# Side-chain swaps in a minibinder against a Bursaphelenchus globin domain-containing protein

The target is a globin domain-containing protein from Bursaphelenchus.

Target sequence: MANREILLKSLEFMPLTREGEKQGVEIYKYSFNHLPAMMPFYHLAEGFTGDSAITSDRFQKLGYKLSLAVHLMANIADQPDTLKAYAREQVLRHISRKVSPRLFRSFFDVLTDWMATKTEITAEMRKEWANLADIYSNEAVSYADELGLVFEENGPPKGA

Starting binder sequence: MSEKDDKISQRFSKISLYEKMFEQFIKAFSDALTEEELEEIKEIYEEFIEEALNDDDDDDIFF

Co-folded model of the target and the binder:
């Protein structure tokens, strides 16, 4: 299991307040710039970039939800059964869009890299985020395999 | 067991999961937040769970 106190400490720079809401949009900007493989799943207009997310009402709302999801996962990091149940739920929510669970693991690396641009991220904090990410992503991959799901490994969903 | 029983059990498991996560989150942060901030977070959470429970394709939340 991951260390809840260390993970929550790493998130102190982005509180769940109206002021902290902007941090979630920055995560989307950073993610699109550093993990562009996720962009096709969002039905984005031609020419949409990470900078476009900052002024988008859609991504401002999604950013707040993402910030909430990150805090929820950190708060249950010492409850591996709960974290695994959450991971399984995310597989189910992404079935129709055929999003590969491999992207779930990559997101945590992008998240911690982004956090390091905002605050000091110690080696211990990065290790605990990796521990959480491994638990989450290994369960998501295992569950998707159990369900017999097929994913768009190198391409976006069609007809989105 | 029937496929219907499995789906009903899965739905109850989803509800229990999101309630557990959110209740624990509120317990951890309620003293640090104003009443207005708590109400806003509750509204966002309610939208978040409604999308998850209704299998809404408008849900653009990534992984």

All structures and binding outcomes described here are computed predictions, not experimental measurements.

Design 1. The Y18D/F62W variant shows far poorer predicted binding and cannot be placed reliably on the target. In the starting binder, Y18 of helix 1 rests against target Y86 and E89, while F62, in the C-terminal tail, contacts target M38, L66 and F107. Aspartate could be repelled by E89 and tryptophan could be too bulky, but the two effects cannot be separated. The starting binder remains the parent sequence.

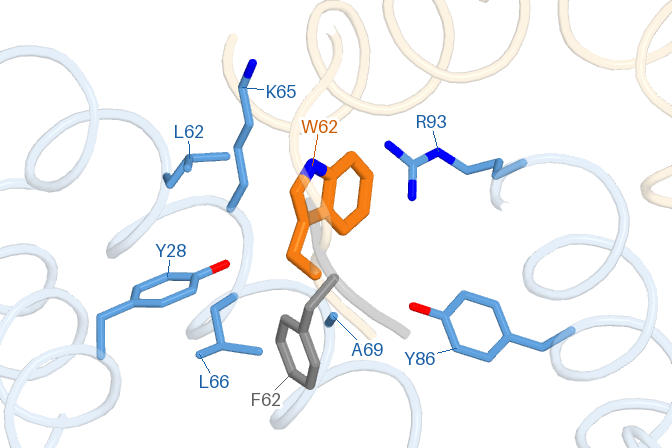
F62W near target Y28, L62, K65 and L66, with the old side chain in gray, the new one in orange and target residues in blue. These views use one predicted model apiece and draw its polar contacts as dashes; the description keeps to bonds found in a majority of the models.

Design 2. For L33E with F62V, the predicted binding outlook is strongly negative, again without a dependable model of the complex. Binder L33, in the loop between the helices, has no persistent target contact to lose. Valine offers much less nonpolar surface than F62, making it a plausible cause, although the added charge at position 33 may also contribute. Both swaps are dropped.

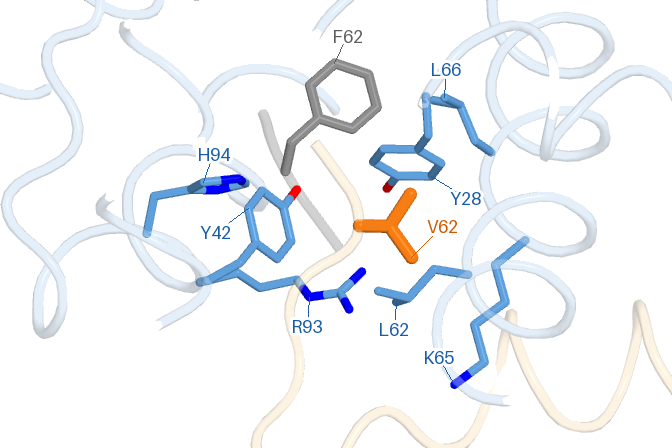
F62V with target Y28, Y42, L62, L66 and H94.

Design 3. D60F ranks as a plain gain in predicted binding. In the binder's tail, D60 forms a salt bridge with target R58 and touches L62. F60 instead lies against target F41, Y42, H94 and R97, with a backbone hydrogen bond to Y42. Binder I61, F62 and F63 gain contacts with target L66, V99 and V70, respectively, although F62 loses its backbone bond to H94. Burying more nonpolar surface appears to outweigh the lost salt bridge. This design becomes the parent sequence.

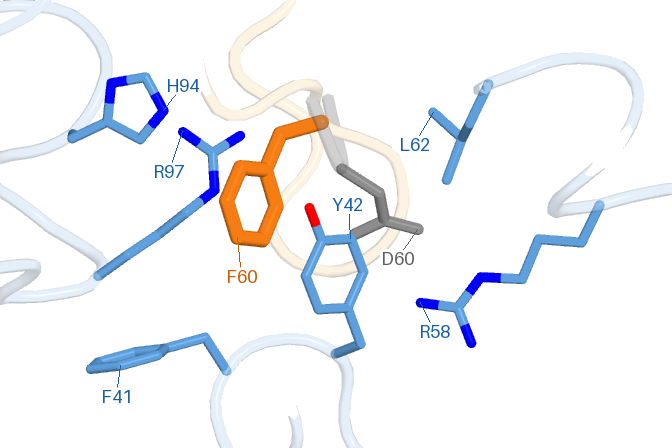
D60F among target F41, Y42, R58, L62, H94 and R97.

Design 4. With M21Q and F22V, the modelled complex weakens sharply, and its arrangement becomes uncertain. In helix 1 of the binder, M21 sits against target L72, I76 and Y86, whereas F22 only grazes L68 and L72. A polar amide is probably a poor match for the hydrophobic patch, and valine, which favors helices less, may disturb the binder itself. Neither swap is kept.

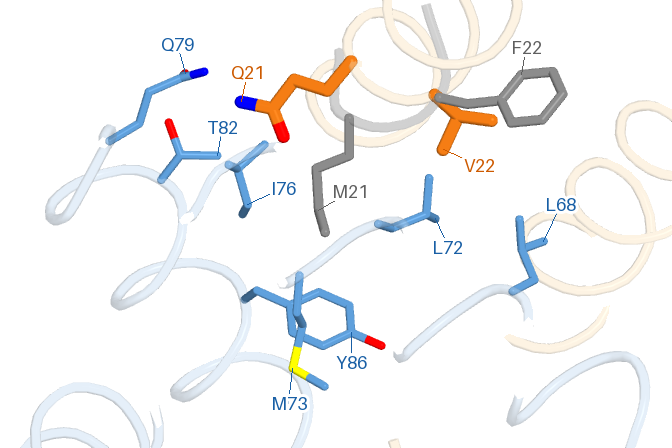
M21Q and F22V laid onto the earlier design's pose, near target L68, L72, I76 and Y86.

Design 5. The F29Y/D58A variant shows poorer predicted binding. At the end of binder helix 1, Y29 trades the contact of F29 with target L8 for a hydrogen bond to H71. In the tail, A58 loses the aspartate's bonds to target H43 and R58, and its backbone bonds to R97 instead. The new interactions apparently fail to compensate, though neither swap can be blamed alone. The parent sequence stands.

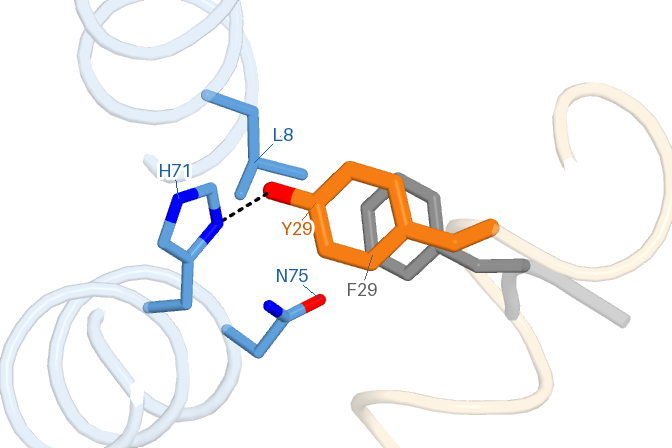
F29Y beside target L8, H71 and N75.

Design 6. The computed outlook for L17F with F48H is strongly negative, and no trustworthy binding arrangement emerges. Binder L17 in helix 1 contacts target A85 and Y86, and F48 in helix 2 contacts L68, A69 and Y86. Phenylalanine may crowd the first site, while the smaller, more polar histidine may cover the second poorly. Both swaps are discarded.

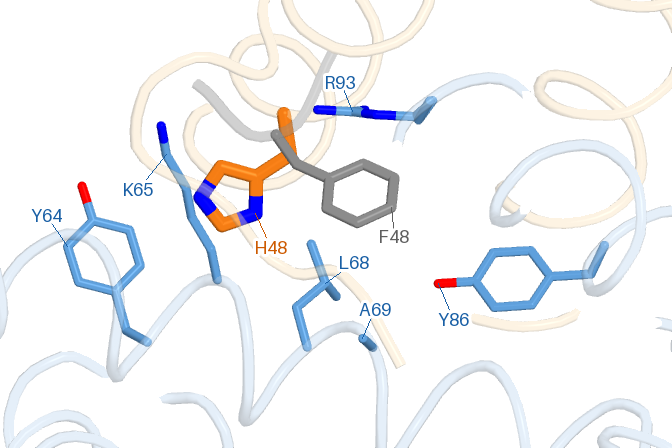
F48H with target K65, L68, A69, Y86 and R93.

Design 7. K14E with E37A ranks as a large loss in predicted binding, leaving the binder's placement unresolved. Binder K14 in helix 1 forms a salt bridge with target E89, and E37 in helix 2 touches target T17. Charge reversal at position 14 would turn attraction into repulsion, the more obvious explanation, but the shortening of residue 37 may matter too. Neither swap is retained.

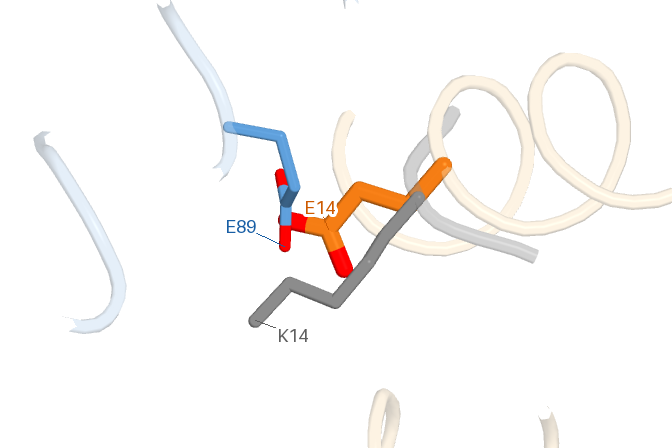
K14E and target E89.

Design 8. With I44Y and E51D, both in binder helix 2, the modelled complex weakens. I44 contacts target Y64 and L68; Y44 keeps Y64 but exchanges L68 for a hydrogen bond to E21. The shorter D51 pairs with target K65, where E51 pairs with R93. Lost hydrophobic contact at L68 may be a cost, but the contacts give no clear cause. The parent sequence is unchanged.

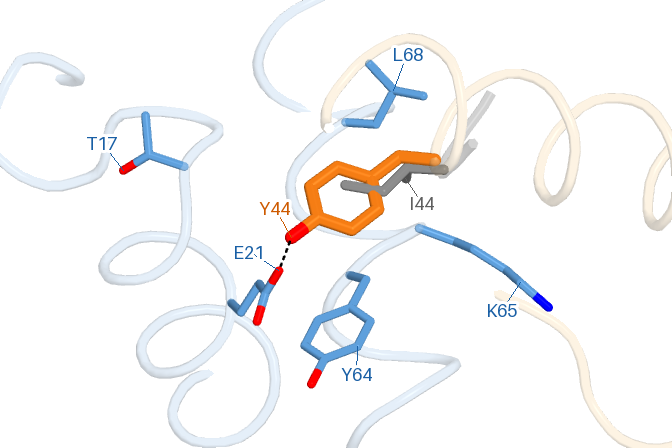
I44Y with target E21, Y64 and L68.

Design 9. The Q24H variant shows far poorer predicted binding. Q24, in binder helix 1, hydrogen-bonds to target Q79 and, through its backbone, to N75. H24 still bonds to both residues and also touches I76, so local contacts do not explain the drop. Farther away, the salt bridge from binder E40 to target R18 and the backbone bond from binder F60 to target Y42 disappear, which may reflect a shift of the whole binder. Q24 stays.

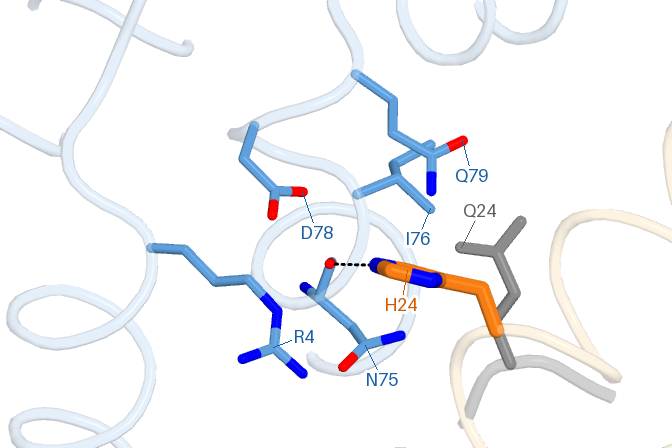
Q24H near target N75, I76 and Q79.

Design 10. For M21Y, the predicted binding outlook is strongly negative, and the model finds no reliable placement. The flexible methionine of the binder fits among target L72, I76 and Y86, where a rigid ring bearing a hydroxyl may not. Together with design 4, this suggests that the site needs a side chain that is both nonpolar and adaptable in shape. M21 is retained.

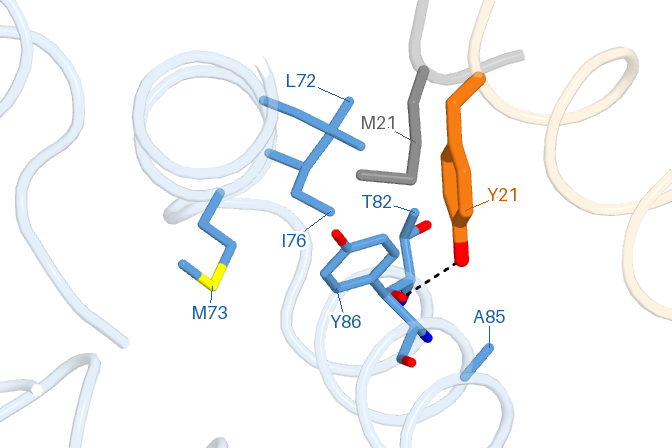
M21Y among target L72, M73, I76 and Y86.

Design 11. F25Y ranks as about neutral for predicted binding. In binder helix 1, Y25 preserves the contacts of F25 with target L16, H71 and L72 and also reaches N75. The ring presumably does the work, with the hydroxyl accommodated at the polar edge of the patch to no evident benefit. The parent sequence keeps F25.

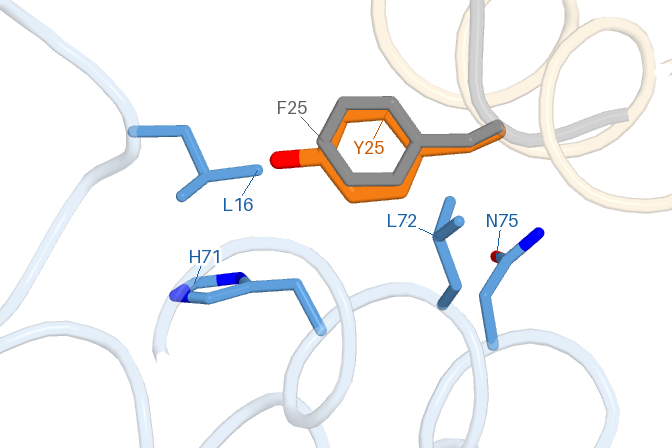
F25Y with target L16, H71, L72 and N75.

Design 12. Owing to D58Y, the modelled complex weakens. Binder Y58 gives up the aspartate's bonds to target H43 and R58, lying against R93 and bonding to its backbone instead. Nearby, binder D57 and F60 lose backbone bonds to target R97 and Y42, although residue 58 gains one to R97. An acidic residue may suit these arginine-rich surroundings better, consistent with design 5. The swap is not kept.

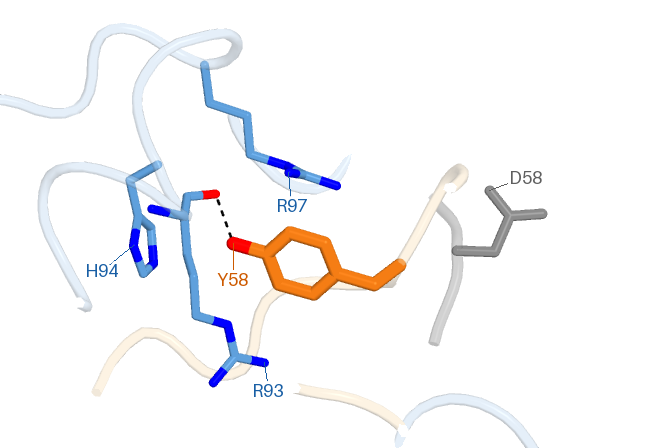
D58Y near target R93, H94 and R97, with the old binder laid onto the new pose.

Design 13. The Q24A variant shows far poorer predicted binding. Alanine cannot make the glutamine's side-chain hydrogen bond to target Q79, and it only brushes R4, N75, I76 and Q79. Binder K20 also loses its bond to target T82. Since histidine bonds to Q79 yet also fares badly, the site probably depends on glutamine's particular reach and geometry. Q24 again stays.

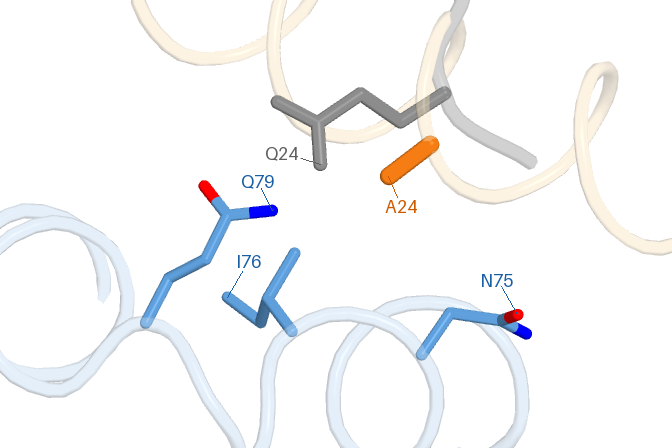
Q24A beside target N75, I76 and Q79.

Design 14. The computed outlook for A52L with F60Y is negative. In binder helix 2, L52 touches target R93, as alanine does. Y60 makes only glancing contacts, losing the close fit of F60 against target F41, Y42, H94 and R97, and binder I61 leaves target L62 and K65. The hydroxyl may unseat the tail, though the bulkier L52 could also be responsible. Both swaps are dropped.

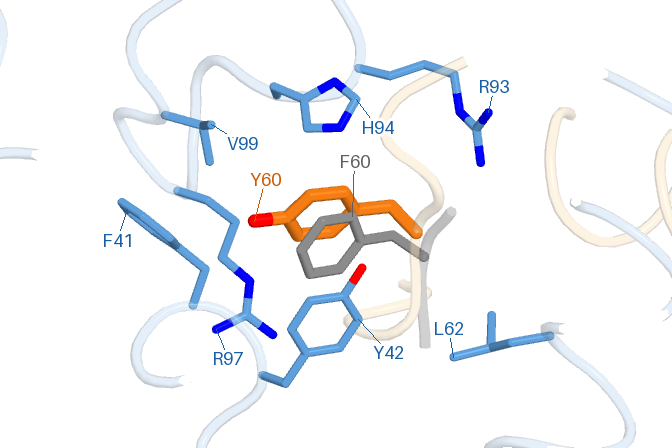
F60Y with target F41, Y42, R93, H94 and R97.

Design 15. F25N ranks as a large loss in predicted binding. Binder N25 hydrogen-bonds to target N75 and still touches L72, but no longer reaches L16 or H71. Binder L17 and F29 also lose contact with target Y86 and L8, respectively. Given that tyrosine is tolerated, position 25 appears to need a broad ring surface that a small amide cannot replace. F25 is retained.

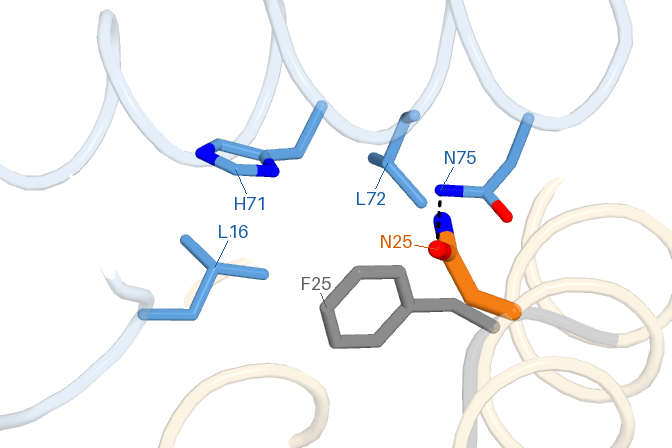
F25N among target L16, H71, L72 and N75.

Design 16. With F29E and L33Y, the modelled complex strengthens. Binder E29 gives up the contact of F29 with target L8 and hydrogen-bonds to H71 and N75. Where L33 has no lasting contact, Y33 lies along target loop residues P15, L16 and T17 and bonds to the backbone of L16. Binder E47 also gains a salt bridge with target K65. Matching polar partners and engaging the loop are both plausible benefits, but neither swap is tested alone. This design becomes the parent sequence, retaining D60F.

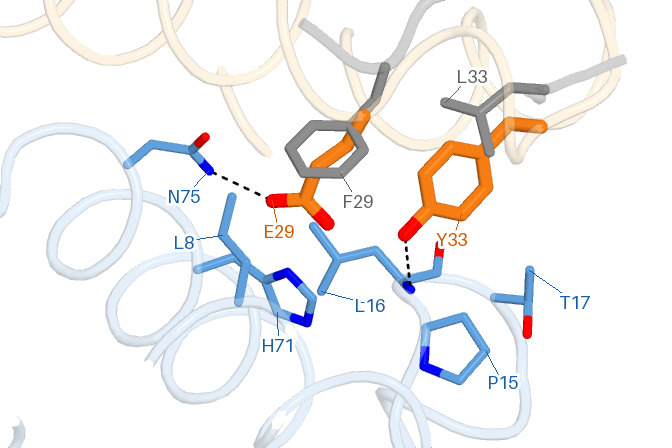
F29E and L33Y with target L8, P15, L16, T17, H71 and N75.

Design 17. The I15E/D58E variant shows essentially unchanged predicted binding. Position 15 in binder helix 1 makes no sustained target contact with either side chain. In the current parent sequence, D58 forms a salt bridge with target R93 and a backbone bond to R97, whereas E58 only skims R97. That salt bridge therefore seems dispensable, at least while the negative charge remains. Neither swap is adopted.

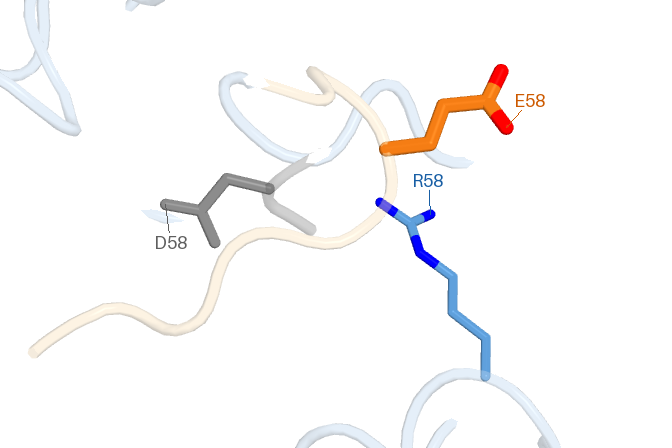
D58E and target R58, with the old binder laid onto the new pose.

The best design overall is design 16, carrying F29E, L33Y and D60F. Its predicted binding is far better than that of the starting binder, and its interface is modelled with confidence.

Final binder sequence: MSEKDDKISQRFSKISLYEKMFEQFIKAESDAYTEEELEEIKEIYEEFIEEALNDDDDDFIFF

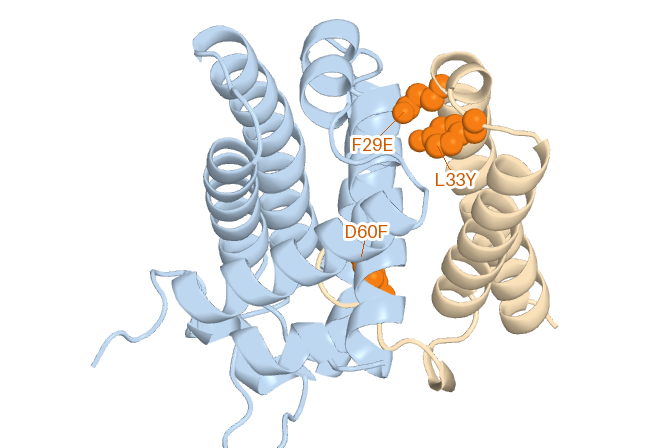
The final complex, with the target in pale blue, the binder in pale orange and the side chains that differ from the start as orange spheres.

The predictions favor a binder with a hydrophobic tail and a closely fitted helical face. In the final model, binder F62 and F63 cover a nonpolar region that includes target M38, V70, L103, F104, F107 and F108. F60 now lies against target L62, K65, L66 and R93, while I61 takes over the site at F41 and Y42. The tail's exact placement thus varies between models, but phenylalanine is favored over aspartate at position 60.

On helix 1, the clearest predicted preferences are methionine at binder position 21 against target L72, I76 and Y86, glutamine at 24 bonding to target Q79, and an aromatic ring at 25 over target L16, H71 and L72. Binder E29 and Y33 are favored as a pair, and an acidic residue suits position 58. Evidence from paired swaps also supports keeping binder K14 opposite target E89, along with L17, Y18, I44, F48 and F62.

The predictions argue against a bulky ring at binder position 21, histidine or alanine at 24, a small polar residue at 25 and tyrosine at 58. Less certainly, they disfavor charge reversal at 14, a hydroxyl on the ring at 60 and resizing residue 62. A new hydrogen bond alone is a poor guide, since several variants gain one and still lose predicted binding.